Biochemist: The target is the CRISPR-associated protein Csd1 from Eubacterium, possibly a single domain of it: MGLNQETNNEAYVLGRIFSVIEDIQKTAKPKIVSNIADQCFSTACMKPLSVFPFIINQSSLWMREIGYKKPEKKEIYKEILINLYAKLTGGTELTYPKTLRIEEQGTFQFGYFHQKNEMAQYF

The starting design is a 73-residue minibinder: MTAIERFLADFERQAQRLGPEARRRVLEFVLEQRREGRELSKAELLRAVQAILREAPGDREAKDDFFDFFMFN

In silico complex, binder last:
């Protein structure tokens, strides 16, 4: 079995979403010294419920700034996020696990780096 | 609650800045889905509303603010 058998796995997709939000922050705040990965990657990986509601909420403010400066890039982020939301199937709302098991934390990290590499194709 | 019910619960408040045509098109679409008993996921609902707003007349900033609310909440 390949290591990527859980492409729609919740932890994998959350890692991908974290990477997108990090890129959104960098685009909105290009001079920032300490980004969300520096501040909360480990916590997001271990306790998604403690981090994701906050960074998702902050993303709306960052997307508004991007919309003024780089509206084409904002549209790309929208498309990426909607597609990732679709992979978190099973509900009408986004929900976040309180904690991730050690194996799932590794899966989160794979999702994060995979998405980071993919976004080079969009930009 | 379904994604449609959640969307409708906030719709009136969030649609205040939408022009009347954009508001009408979004609301009519969503109510038709509910009438037909369709269970759209959040992603499906966002995709459809995005397409409607792209074609509707009105202020881009108002449409973006409306969409972003549902995208991130």
């Amino acid at each position: 079995m390949g290591l990527n058998q859980e492409t729609n796995n919740e932890a994998y997709v959350l890692g991908r979403i974290f990477s997108v939000i990090e890129d959104i922050q960098k685009t909105a705040k290009p001079k920032i010294v300490s980004n969300i990965a520096d501040q909360c990657f480990s916590t997001a990986c271990m306790k998604p419920l403690s981090v994701f509601p906050f960074i998702i909420n902050q993303s709306s403010l960052w997307m508004r700034e991007i919309g003024y400066k780089k509206p084409e890039k904002k549209e790309i982020y929208k498309e990426i996020l909607i597609n990732l939301y679709a992979k978190l199937t099973g509900g009408t709302e986004l929900t976040y696990p309180k904690t991730l098991r050690i194996e799932e934390q590794g899966t989160f990290q794979f999702g994060y780096f995979h998405q980071k590499n993919e976004m080079a194709q969009y930009f | 609650m379904t994604a449609i019910e959640r969307f409708l619960a906030d719709f009136e408040r969030q649609a205040q800045r939408l022009g009347p045509e954009a508001r009408r098109r979004v609301l009519e679409f969503v109510l038709e889905q509910r009438r037909e008993g369709r269970e759209l996921s959040k992603a499906e609902l966002l995709r459809a509303v995005q397409a409607i707003l792209r074609e509707a007349p009105g202020d881009r900033e108002a449409k973006d603010d409306f969409f972003d609310f549902f995208m991130f909440n």

Where does it sit?

Structural biologist: Mainly with its third and fourth helices against a helical face of the target, running from I56 to A86, beside the target's T89 to L94 loop. All structures and binding changes here are computed predictions, not laboratory measurements.

Biochemist: The first mutant combines M1K, T2Y and S41N. Binder M1 and T2 graze target T92, and S41 grazes target G91. Does this weaken the interaction?

Structural biologist: Yes, it is predicted to. Y2 lies against target T92 and E93, N41 meets G91, and K1 has no lasting partner. The added contacts don't explain the decline, and the starting design remains the running best.

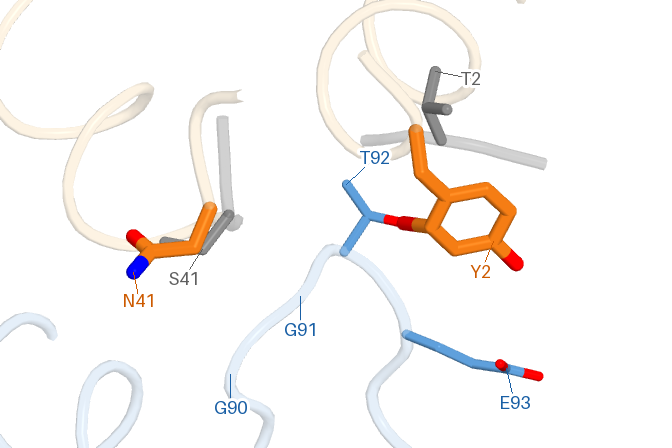
S41N and T2Y near target G90 to E93, with old side chains gray, new ones orange and target residues blue. The close-ups each come from a single predicted structure, whose polar contacts are dashed; the text counts only contacts that most of the models share.

Biochemist: Could Q50R, F67M and M71I boost predicted binding? Binder Q50 skims target E75, K78, E79 and I82. F67 rests on target K78 and I82, while M71 touches those plus L81 and Y85, with a backbone hydrogen bond to Y85.

Structural biologist: No, predicted binding drops sharply, and no reliable pose emerges. This mutant alone can't tell us which replacement is responsible.

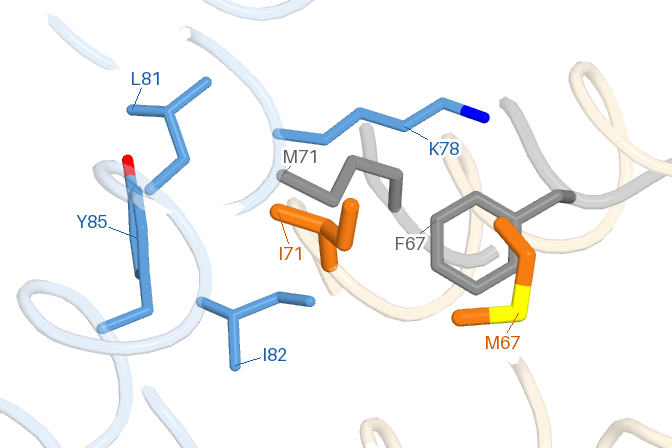
M71I and F67M beside target K78, L81, I82 and Y85.

Biochemist: Binder F72 nestles among target I56, S59, S60, M63 and L81. If we make F72H, do we lose affinity?

Structural biologist: Yes, predicted affinity falls steeply, and the binder can't be placed with confidence. Histidine keeps a ring but is smaller and more polar, probably a poor match for this largely hydrophobic pocket.

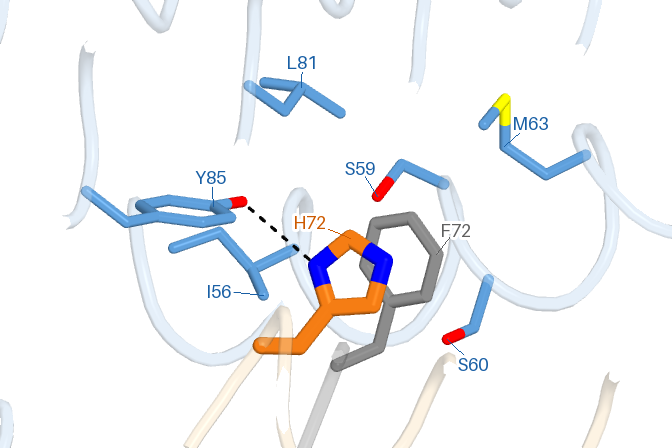
F72H among target I56, S59, S60, M63, L81 and Y85.

Biochemist: Binder K42 brushes target Y85, G91, T92 and L94. Is K42N beneficial, detrimental or neutral?

Structural biologist: Detrimental, in the prediction. N42 only skims target G91, and binder M71 stops packing against target Y85. Lysine's long carbon chain may cover a surface that asparagine can't reach.

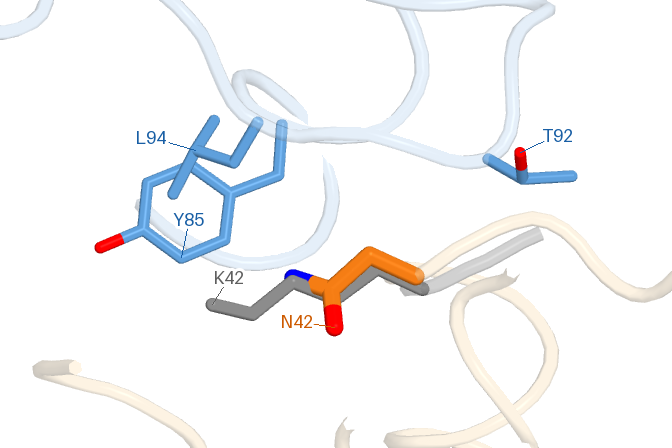
K42N near target Y85, T92 and L94.

Biochemist: Binder D65 forms a salt bridge with target R64. Does D65K weaken the interaction?

Structural biologist: Yes, the modelled interaction weakens. K65 finds no stable partner, presumably because a positive charge now faces the arginine where a negative one attracted it.

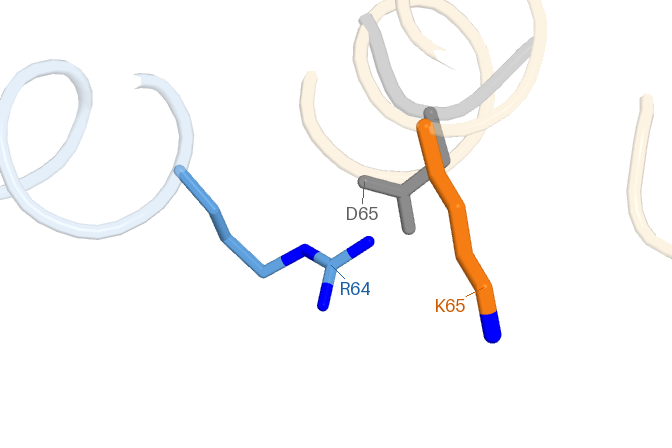
D65K beside target R64.

Biochemist: Binder A43 sits against target Y85 and A86. Could A43V strengthen modelled binding?

Structural biologist: No, it is predicted to reduce binding a great deal. V43 touches the same residues, but binder L46 comes off target I82 and Y85, and M71 loses its backbone hydrogen bond to Y85. The branched side chain seems to wedge the helices apart.

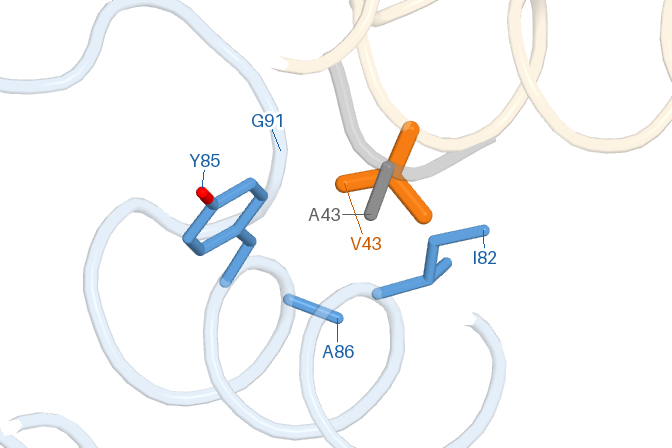
A43V facing target I82, Y85, A86 and G91.

Biochemist: Take T2S with F67M and M71I. Binder T2 grazes target T92, while F67 and M71 share the target's K78 to Y85 patch. Do we lose affinity?

Structural biologist: Yes, heavily by prediction, with no dependable pose. Both mutants containing F67M and M71I behave this way, which casts suspicion on the pair without separating them.

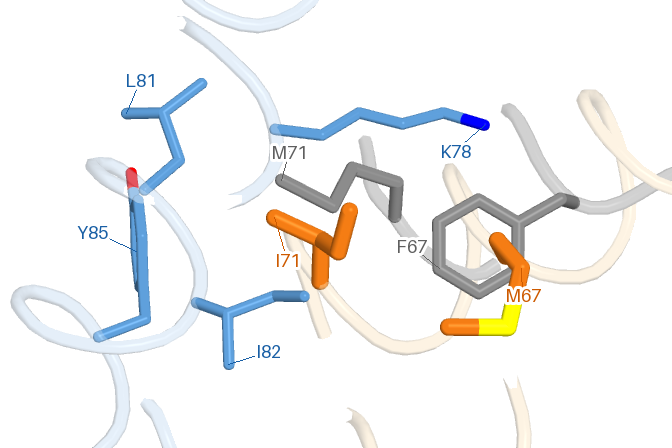
M71I and F67M near target K78, L81, I82 and Y85.

Biochemist: The binder's terminal N73 only just reaches target N57. Which label fits N73Q?

Structural biologist: Beneficial, as computed, so it joins the running best. Q73 skims target I56 instead, while binder M71 stops packing against target I82 and Y85. Those contacts don't account for the gain.

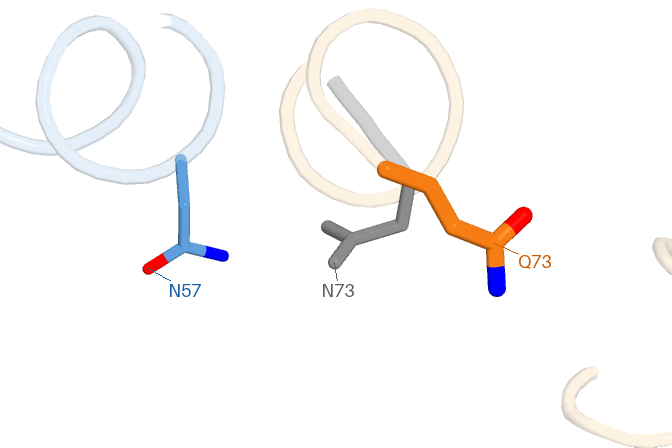
N73Q near target N57.

Biochemist: Binder F67 leans on target K78 and I82. Does F67M alone weaken the interaction?

Structural biologist: Yes, the predicted loss is large. M67 makes no lasting contact, suggesting that a flexible chain can't replace the broad ring over isoleucine and lysine's carbon stem. That could suffice to explain both earlier mutants containing it.

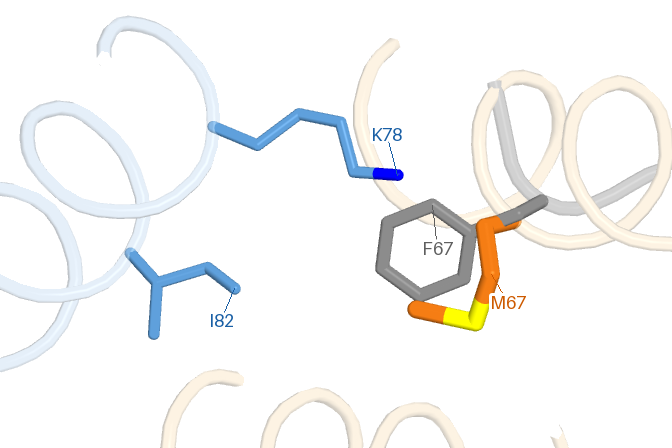
F67M beside target K78 and I82.

Biochemist: Could R6Q, D64Q and F72A boost computed binding? Binder R6 pairs with target E93, D64 pairs with target K74 and K78 while lying near the like-charged E75, and F72 fills its pocket.

Structural biologist: No, binding is expected to fall sharply, and no credible pose remains. Emptying the pocket would fit the F72H result, but the charges behind those salt bridges disappear too, so the cause isn't isolated.

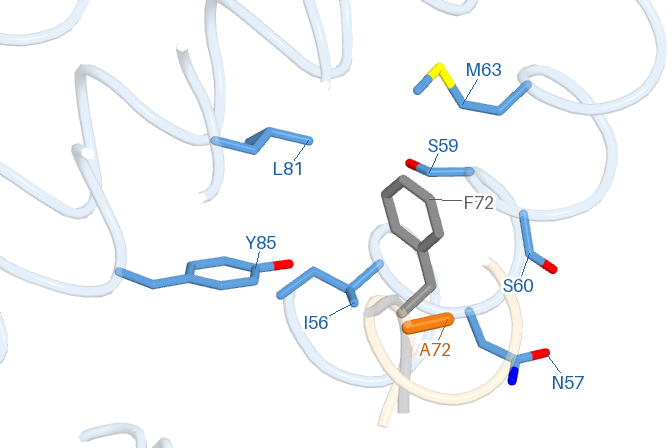
F72A laid onto the earlier design's pose, among target I56, S59, S60, M63 and L81.

Biochemist: Binder R6 bridges to target E93, L40 grazes target T92, and E61 lies against target Y68 and hydrogen-bonds to it. With R6L, L40M and E61D, do we lose affinity?

Structural biologist: Yes, computed affinity falls. L6 touches target E93 but can't pair with its charge, and neither M40 nor D61 holds a contact. The missing salt bridge or aspartate's shorter reach could be responsible, apparently outweighing any relief from binder D64 leaving target E75.

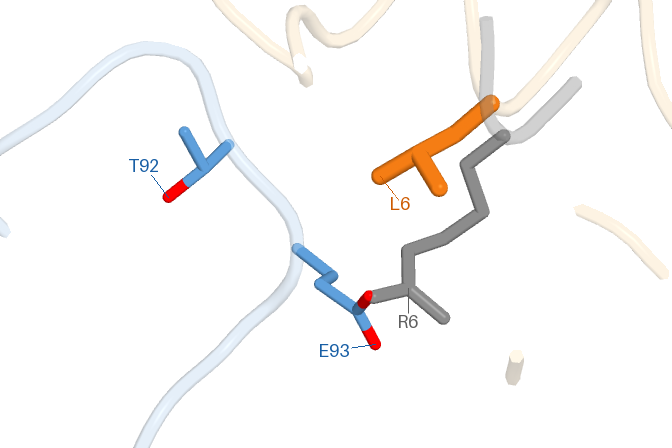
R6L near target T92 and E93.

Biochemist: How would you label I4F, F11R and M71L together? Binder I4 and F11 have no steady target contact. M71 now touches target K78 and L81, with its backbone bond to Y85.

Structural biologist: Detrimental, by prediction. L71 adds packing on target Y85, F4 grazes T92, and binder K42 engages target G91 and T92, but binder R54 loses its salt bridge to target E75. R11 stays off the target, though its charge might disturb the binder's own packing. No single replacement can be blamed.

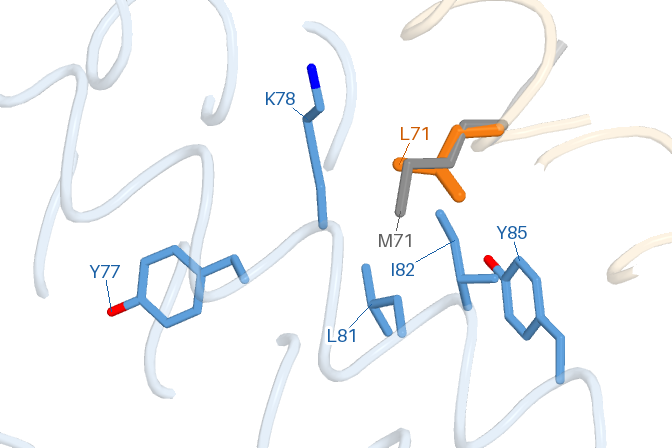
M71L among target Y77, K78, L81, I82 and Y85.

Biochemist: Binder L46 rests on target I82 and Y85, R54 pairs with target E75 and E79, and D68 with target K74. Do L46F, R54Y and D68E weaken the interaction?

Structural biologist: Yes, greatly in the prediction, leaving no trustworthy pose. Phenylalanine may crowd the interface, tyrosine removes a positive charge, and glutamate may misplace a negative one, but their effects can't be separated.

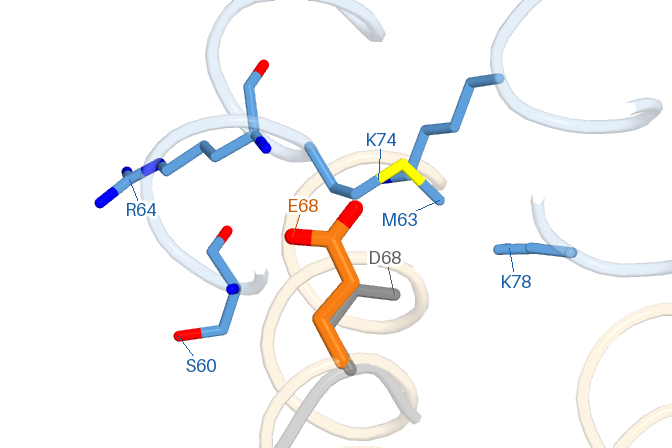
D68E laid onto the earlier design's pose, near target S60, M63, R64, K74 and K78.

Biochemist: Binder Q14 has no regular partner on the target. Could Q14K boost predicted binding?

Structural biologist: No, binding is expected to stay about level, and the running best is unchanged. K14 also stays clear of the target. Binder D64 loses both its attraction to target K78 and its repulsion from E75, which may offset each other.

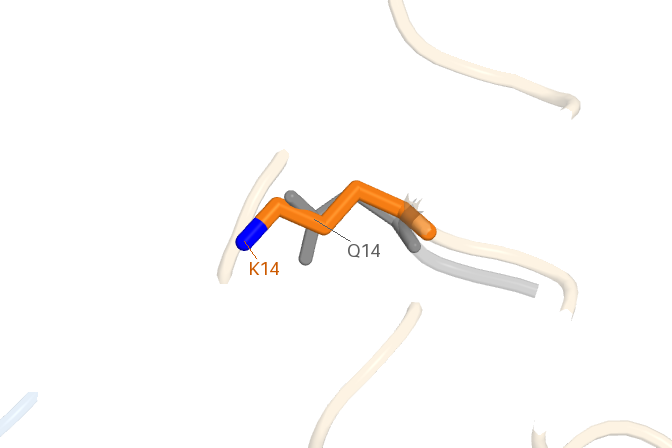
Q14K, with no target residue close enough to draw.

Biochemist: If we make I4F, L31A and M71I, do we lose affinity? Binder I4 and L31 lack steady target contacts, and M71 still touches target K78 and L81 and bonds to Y85 through its backbone.

Structural biologist: No, we gain predicted affinity, and all three enter the running best. I71 keeps those contacts and adds target I82, while A31 stays off the interface. Binder F4 and F7 settle on target T92, L40's backbone hydrogen-bonds to it, and S41 meets target G90. Binder A43 loses target Y85, and R54 loses E75. A closer grip on the loop may explain the gain, though no replacement earns sole credit.

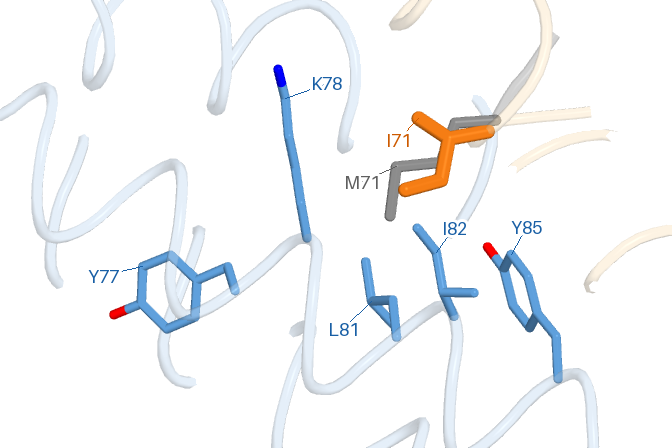
M71I among target Y77, K78, L81, I82 and Y85.

Biochemist: Binder F7 rests on target T92, and F67 on target K78 and I82. K42 now lies along target Y85, T92 and L94, bonding backbone to backbone with G91. What label do F7L, K42E and F67Y get?

Structural biologist: Strongly detrimental, as modelled, with no convincing pose. Shortening K42 and altering F67 each hurt before, so either may matter here, as may losing F7's ring.

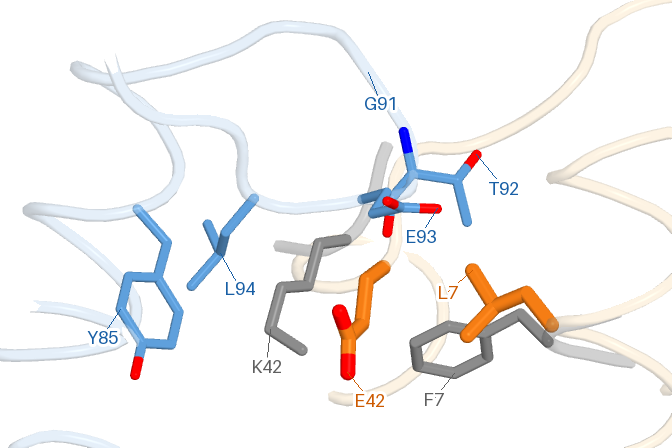
K42E and F7L laid onto the earlier design's pose, near target Y85 and G91 to L94.

Biochemist: Binder F11 makes no sustained target contact. Does F11M weaken the interaction?

Structural biologist: No, the predicted interaction tightens, and F11M joins the running best. M11 stays off the target too, while binder I71 trades target I82 for Y85. The effect is probably indirect, perhaps through repacking of the binder's helices.

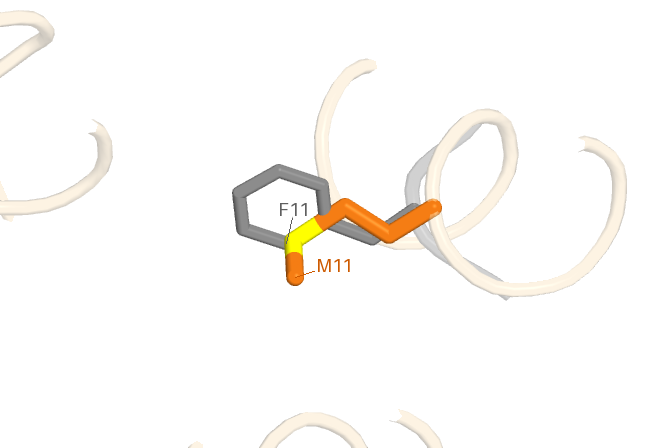
F11M, with no target residue near enough to show.

Biochemist: Binder A3 sits against target E93. Could A3R boost modelled binding?

Structural biologist: No, computed binding falls substantially. R3 forms a salt bridge with target E93, but binder R6 loses its own, and I71 regains target I82. The arginines may compete for one glutamate, although that exchange hardly explains so large a drop.

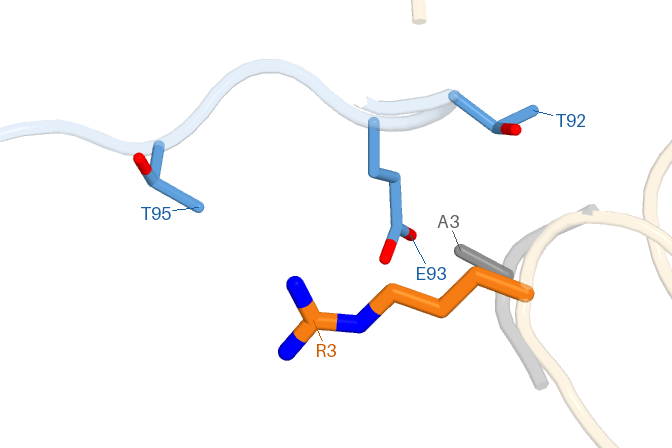
A3R near target T92, E93 and T95.

Biochemist: Which design comes out best overall?

Structural biologist: The one carrying I4F, F11M, L31A, M71I and N73Q, predicted to bind far better than the start and with a confidently modelled interface: MTAFERFLADMERQAQRLGPEARRRVLEFVAEQRREGRELSKAELLRAVQAILREAPGDREAKDDFFDFFIFQ

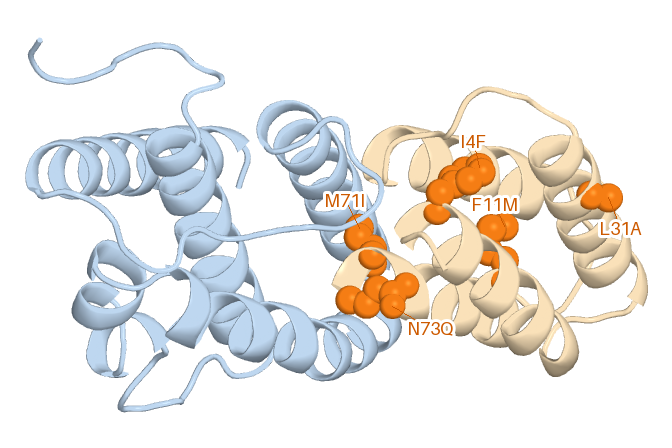
The final complex, with the target pale blue, the binder pale orange and side chains that differ from the start as orange spheres.

Biochemist: So what does this target want from a binder?

Structural biologist: The predictions favor a hydrophobic center, with binder F72 in the pocket lined by target I56, M63 and L81, and F67 over target K78 and I82. Binder L46 and an aliphatic residue such as I71 cover the area around target Y85, while position 43 stays small.

At the target's loop, they favor the long K42, backbone hydrogen bonds to target G91 and T92, and binder F4 and F7 against T92, though those rings are never varied alone. Around the rim, charges are complementary: binder D65 and E61 face target R64, D68 faces K74, D64 faces K78, R47 and R54 face E79, and R6 faces E93. Of these, only D65 is changed on its own.

They disfavor a smaller or more polar residue at binder position 72, methionine at 67, extra bulk at 43, a shorter chain at 42, a positive charge at 65, and a second arginine crowding target E93.